User: The target is an antibiotic biosynthesis monooxygenase from Microbacterium: MSELTGVGRFTFKDGQVEEFKRLSERCMQIVREQDTGTLQYDIFVSDDQSEAVVIERYRDSKAHTEHLEHIGPDLLNAVIATTATVEGWTLGNPTEEVRQKLADTEVRLLPTFLSLNGDA
The starting binder is a nanobody: QVQLQESGGGLVQAGGSLRLSCAASRSLDRWFLVNWYRQPPGMQRELVATIIGDDITIYADSVKGRFTISRDRARNTVYLQMNSLKPEDTGVYYCNAIEVAYGPSATKHYWGQGTQVTVSS

Here is the predicted structure of the unmutated complex.
């Protein structure tokens, strides 16, 4: 089993940053209450509030799937609806099944080169 | 893969109405959201309307009260009803679906080819 790390950089549709922040607070509460395999879930917003970066780390692919099920499609779609642009990275060594799912997306997959706390 | 096909564009006089359709090649489940965008002549593409699920709708201020986005799951189709059309509504209208099944950083965008709407005065 391999940990998965996701990084996303988001910009916002006009007037939508406060809604993004409000929805993100809901997501964080869900993670605190329901997720058991989420190892990191950090949301950063620039001082001028023009962009956000989200770092998500999951124990394995199952933990990521469970996280998405806990958030649910309505909340996740609402978050995406507030954004204008997304740049995404998946960092690590996903299984071939996950790699194939990611290949249909715009995410950039970067395999581990060196890691202080992992097997790479 | 999802293919999107827009239809229903055309020439209409100001004050008239058109209904655009966006037919999807397969059923879009709850992990998709659907947008209508438009590109006015010489300008950048702009968001017009969004539908999340069956009935959560969001509109650009310029079209509120005049346009309605809706969907028909039996036909795999999302509609844009455009009423009280103005010359400034002229442009190419694009259907866009976003699949969010693998998280917000790993989305997939699908675009139709666009349909021309021309509103004459």
């Amino acid at each position: 089993m391999s940990e998965l790390t996701g990084v996303g950089r988001f910009t916002f549709k006009d007037g939508q940053v406060e809604e993004f922040k409000r929805l993100s607070e809901r997501c964080m509460q869900i993670v605190r209450e329901q997720d058991t395999g989420t190892l990191q879930y950090d949301i950063f917003v620039s001082d001028d509030q023009s962009e956000a970066v989200v770092i998500e780390r999951y124990r394995d692919s199952k933990a990521h799937t469970e996280h998405l099920e806990h958030i649910g499609p309505d909340l996740l779609n609402a978050v995406i609806a507030t954004t204008a642009t997304v740049e995404g990275w998946t960092l690590g060594n996903p299984t071939e099944e996950v790699r194939q799912k990611l290949a249909d997306t715009e995410v950039r997959l970067l395999p581990t080169f060196l890691s202080l706390n992992g097997d790479a | 893969q999802v293919q999107l096909q827009e239809s229903g564009g055309g020439l209409v006089q100001a004050g008239g109405s058109l209904r655009l359709s966006c037919a999807a090649s397969r059923s879009l489940d709850r992990w998709f959201l659907v947008n209508w965008y438009r590109q006015p002549p010489g300008m950048q593409r702009e968001l017009v309307a969004t539908i999340i699920g069956d009935d959560i709708t969001i509109y650009a201020d310029s079209v509120k009260g005049r346009f309605t986005i809706s969907r028909d799951r039996a036909r795999n189709t999302v509609y844009l009803q455009m009423n009280s059309l103005k010359p400034e509504d002229t442009g190419v209208y694009y259907c866009n679906a976003i699949e969010v099944a693998y998280g917000p950083s790993a989305t997939k965008h699908y675009w139709g080819q666009g349909t021309q709407v021309t509103v004459s005065s």
Where do they meet?

Expert: The binder's CDR1 and CDR2 loops lie against the target's helical stretch from Pro73 to Ala81. CDR3 reaches toward target His64, Phe10 and the segment from Val98 to Val107. Numbering is sequential along each chain, not by an antibody scheme. Every structure and outcome here is computed, not measured.

User: In the first trial, do the binder swaps Ile58→Thr and Lys108→Arg strengthen its hold?

Expert: Yes, predicted binding strengthens, and this design becomes the incumbent. In CDR3, Lys108 hydrogen-bonds to the target's Asp104 backbone. Arginine, with its multiple donors, bonds to the backbone of target Lys101 and Ala103 and rests against Asp104 and Thr105. In CDR2, position 58 loses a faint contact with target Ala81. Arginine looks helpful, but the swaps come together, so neither can take the credit.

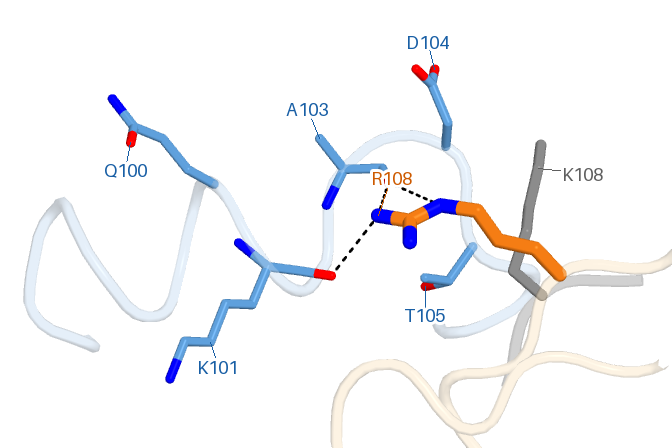
Lys108→Arg near target Lys101, Ala103 and Asp104, with the old side chain gray, the new one orange and target residues blue. Throughout, dashed lines are the polar contacts of just the one model drawn; the text goes by what most predictions agree on, which may be fewer bonds.

User: Does Ala101→Tyr gain or lose affinity against the incumbent?

Expert: It loses predicted affinity. This CDR3 alanine grazes target Lys101 and Thr105, while tyrosine only brushes Thr65, Leu68 and Glu69. Binder Tyr102 loses a hydrogen bond to target Ser61, and Ile52 and Ile56 leave target Asp74, so the bulk may shift the binder.

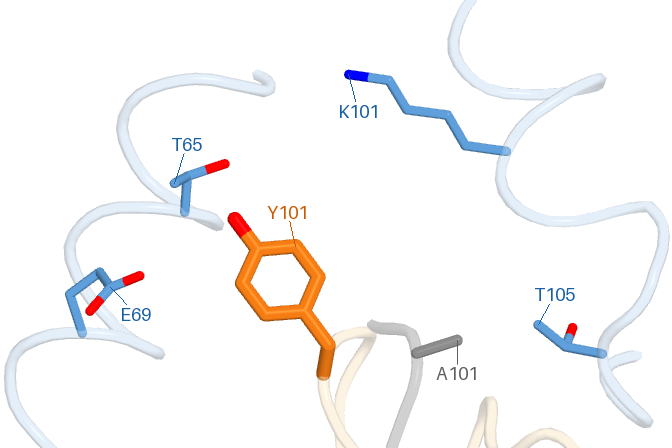
Ala101→Tyr with target Thr65, Glu69, Lys101 and Thr105.

User: Would Phe32→Met with His109→Gln be worth keeping?

Expert: No, modelled binding declines. Before and after, position 32 in CDR1 only skims target Asn77, and 109 in CDR3 only skims target Glu106. Binder Val100 slips off target Ile80, but the contacts don't show which swap is responsible.

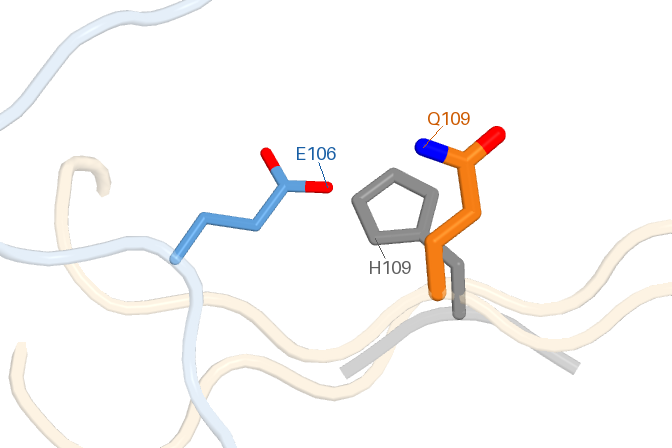
His109→Gln beside target Glu106.

User: Does Trp31→Phe leave binding intact?

Expert: No, it impairs predicted binding. The CDR1 tryptophan spreads over target Leu68, Gly72, Pro73 and Leu76, whereas phenylalanine keeps only Pro73. A single ring is probably too small for this nonpolar patch.

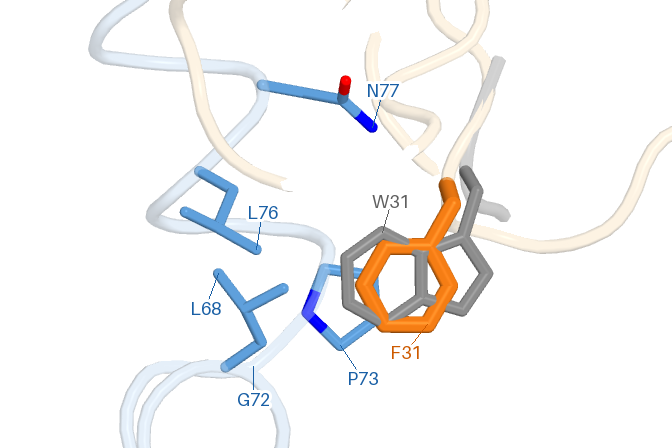
Trp31→Phe with target Leu68, Gly72, Pro73 and Leu76.

User: Does Phe32→Leu alone tighten the hold?

Expert: No, computed binding weakens. Leucine, like phenylalanine, hardly reaches target Asn77. Binder Tyr102 gains a hydrogen bond to target His64, but Val100 again leaves target Ile80. Phe32 may support the loops' shape, which would fit the methionine trial too.

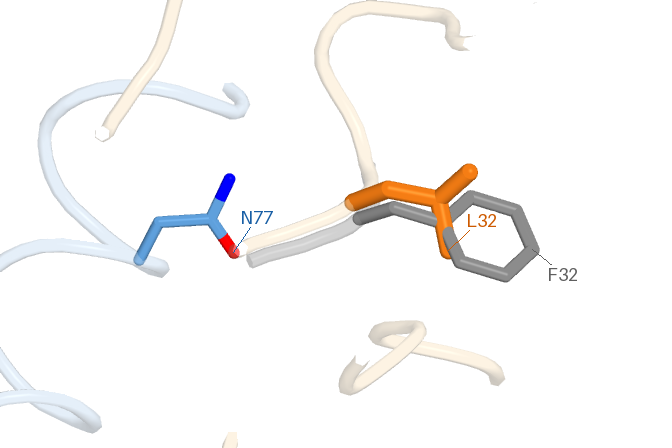
Phe32→Leu beside target Asn77.

User: Does affinity rise or fall with Arg108→His?

Expert: It is predicted to fall. Histidine still lies against target Asp104 and Thr105, but trades the backbone bonds with Lys101 and Ala103 for one with Asp104. Contacts elsewhere come and go. Arginine's reach and donors seem better suited to this loop's carbonyls.

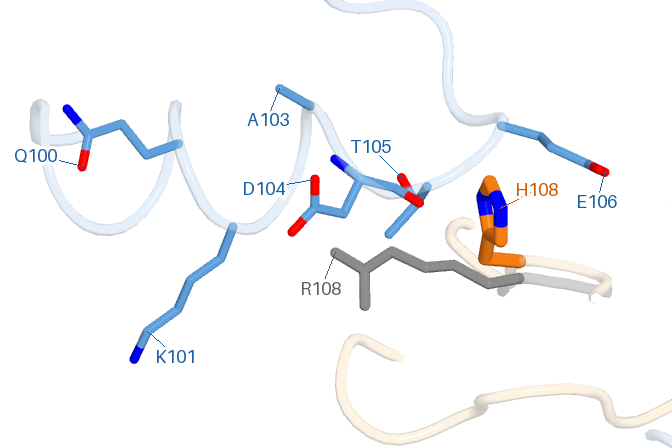
Arg108→His with target Lys101, Ala103, Asp104 and Thr105.

User: Is Arg30→Ser worth adopting?

Expert: Not especially; predicted binding barely changes, so the incumbent stays. Serine gives up this CDR1 residue's salt bridge with target Asp74, but keeps the contact with Pro73 and the backbone hydrogen bond to Asn77. The charge pair apparently adds little.

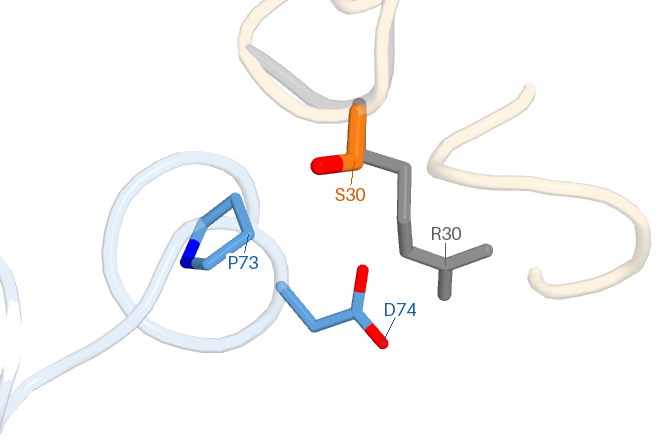
Arg30→Ser beside target Pro73 and Asp74.

User: Does binding hold up under Trp31→Tyr?

Expert: No, it suffers in the prediction. Like phenylalanine, tyrosine keeps target Pro73 and loses Leu68, Gly72 and Leu76. A hydroxyl seems no substitute for tryptophan's broad double ring.

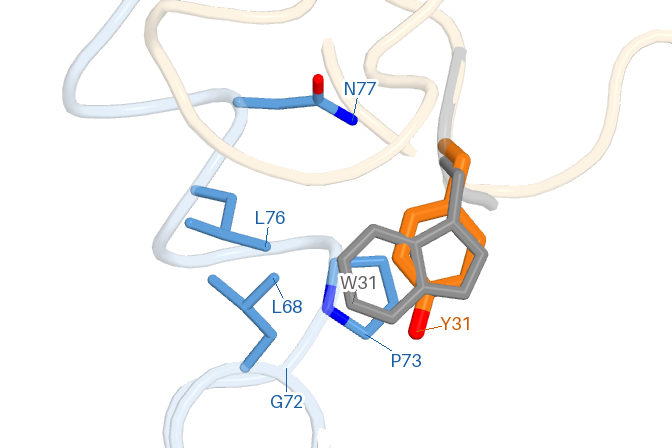
Trp31→Tyr with target Leu68, Gly72, Pro73 and Leu76.

User: Do Gly53→Leu and Ile56→Glu strengthen binding?

Expert: No, predicted binding gets far weaker. In CDR2, Leu53 now presses on target Asp74, which glycine scarcely meets, while position 56 and binder Ile52 both lose that contact. Crowding at 53 or repulsion between glutamate and aspartate could be responsible, and this trial can't separate them.

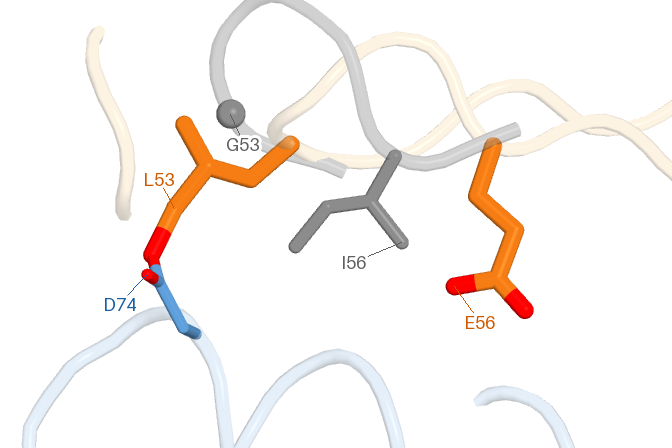
Gly53→Leu and Ile56→Glu beside target Asp74.

User: Is Gly53→Met with Tyr102→Ile a gain or a loss?

Expert: It is a large predicted loss. Met53 also settles against target Asp74, and binder Ile52 and Ile56 lose it. In CDR3, Ile102 keeps target His64, Leu68, Lys101 and Leu102 and makes a backbone bond to His64, but lacks tyrosine's contact with Val98 and hydrogen bonds to Ser61 and Thr65. Either swap could hurt.

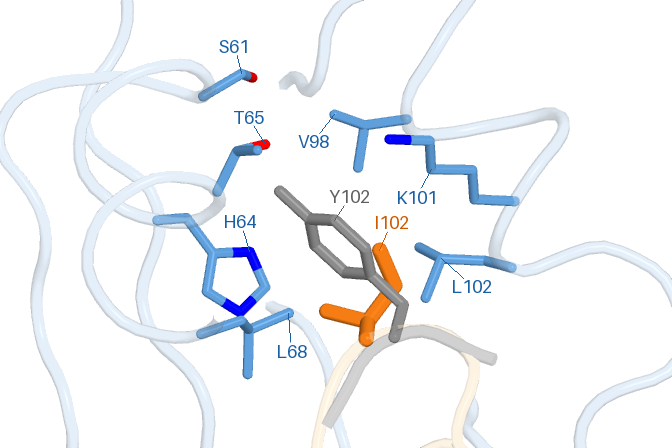
Tyr102→Ile among target Ser61, His64, Thr65, Leu68, Val98, Lys101 and Leu102.

User: Would Ile52→Val be worth keeping?

Expert: No, expected binding declines. This CDR2 isoleucine spans target Asp74, Asn77 and Ala78, but valine, one carbon shorter, reaches only Asn77. Binder Ile56 also leaves Asp74. The extra length probably helps seat the loop on the helix.

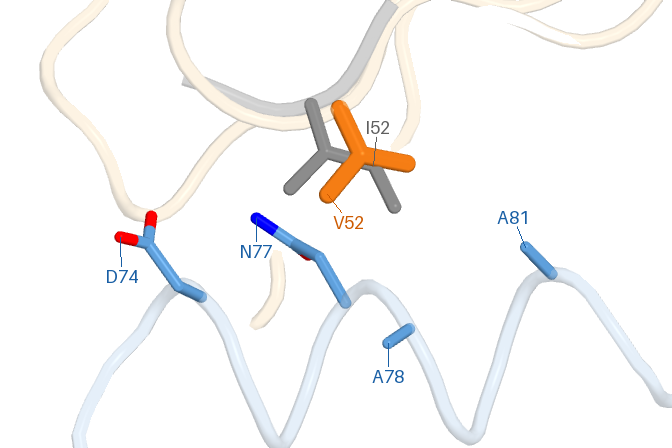
Ile52→Val with target Asp74, Asn77 and Ala78.

User: Does Leu33→Ile preserve binding?

Expert: No, it impairs modelled binding. Both side chains rest on target Asn77 and Ile80 from CDR1. However, binder Ile52 and Ile56 lose target Asp74, even as Ser105 gains target Gly88. Branching next to the backbone may nudge CDR2 out of place.

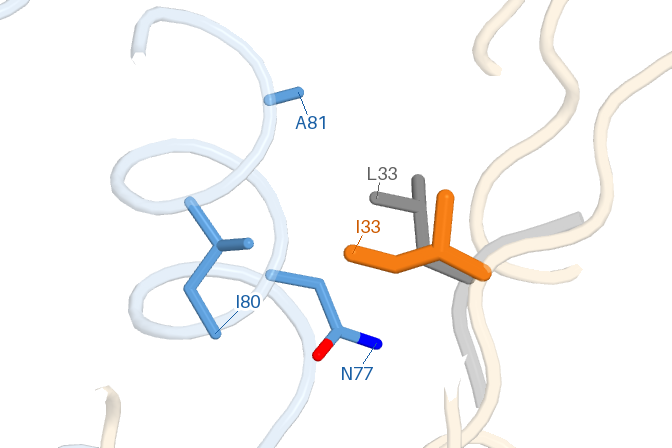
Leu33→Ile with target Asn77, Ile80 and Ala81.

User: Does Gly103→Ala strengthen the hold?

Expert: Yes, predicted binding strengthens, making this the new incumbent. The CDR3 glycine grazes target Leu68, and alanine has no lasting contact. Binder Tyr102 gains a backbone bond to target His64 but loses bonds to the Ser61 and Thr65 backbone, and Val100 leaves target Ile80. These contacts don't explain the gain; alanine may stiffen the loop.

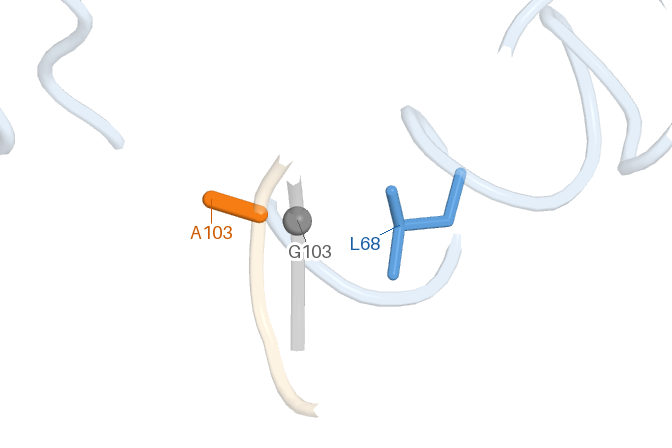
Gly103→Ala near target Leu68.

User: Do Ala101→Thr and Ser105→Tyr gain or lose affinity?

Expert: Neither, in the prediction, so they are not carried forward. Both turn glancing CDR3 contacts into closer ones. Thr101 bonds to the target's Lys101 backbone, and Tyr105 lies across target strand residues including Val7, Phe10 and Gly88, bonding to Glu56. Losses elsewhere may offset this, including binder Arg108's bond to target Lys101.

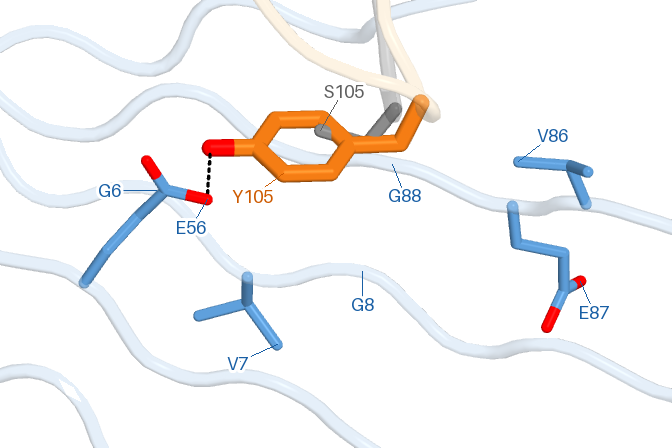
Ser105→Tyr with target Val7, Gly8, Glu56 and Gly88.

User: Would Val100→Phe with Arg108→Trp be worth adopting?

Expert: No, predicted binding declines sharply. In the incumbent, Val100 sits on target Leu76 and Arg108 bonds to the target's Lys101 and Ala103 backbone. The variant has no reliable modelled placement, so its contacts can't be read. Either large ring might disrupt CDR3's fit.

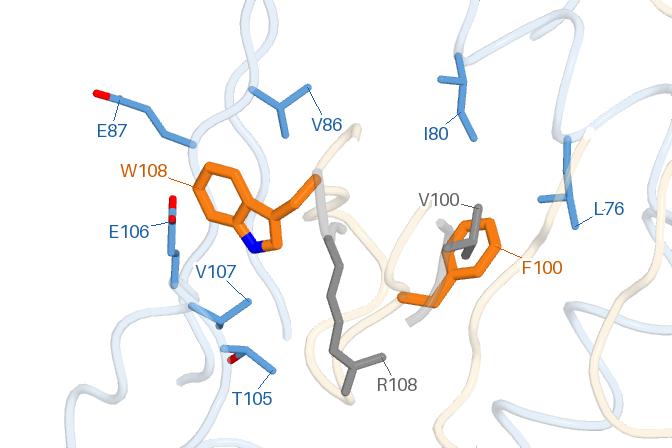
Arg108→Trp and Val100→Phe with target Leu76, Ile80, Thr105, Glu106 and Val107.

User: Which design is best overall?

Expert: The incumbent carrying Ile58→Thr, Gly103→Ala and Lys108→Arg, which is predicted to bind far better than the start, with a confidently modelled interface.
Its sequence is: QVQLQESGGGLVQAGGSLRLSCAASRSLDRWFLVNWYRQPPGMQRELVATIIGDDITTYADSVKGRFTISRDRARNTVYLQMNSLKPEDTGVYYCNAIEVAYAPSATRHYWGQGTQVTVSS

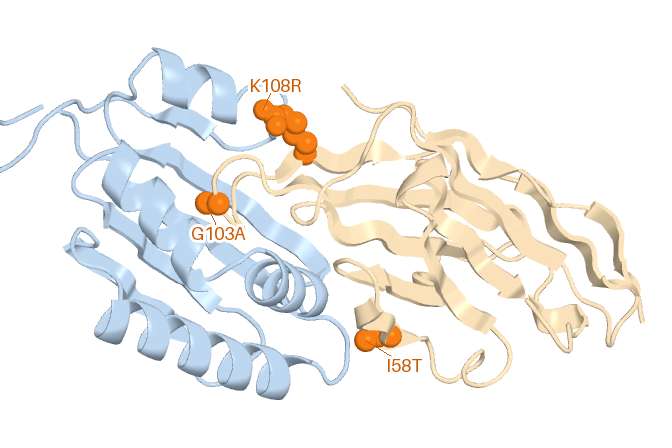
The final complex, with the target pale blue, the binder pale orange and side chains that differ from the start as orange spheres.

User: What does this target want from a binder?

Expert: The predictions favor well-fitted nonpolar side chains along the target helix: binder Trp31 over target Leu68, Pro73 and Leu76, Leu33 on Asn77 and Ile80, and Ile52 across Asp74 to Ala78. In CDR3, they favor alanine at 103 and a long hydrogen-bond donor, arginine, at 108. The best design also rests Ile98, Val100 and Pro104 on the target's nonpolar surface and Tyr102 against target His64, Val98 and Leu102, though no trial tests these singly. Binder position 30 tolerates losing its charge.

They argue against smaller rings at binder position 31, replacing Phe32, isoleucine at 33, valine at 52, tyrosine at 101 and histidine at 108. Bulk at 53, glutamate at 56, isoleucine at 102 and large aromatics at 100 and 108 are suspect too, though each appears only in a paired swap.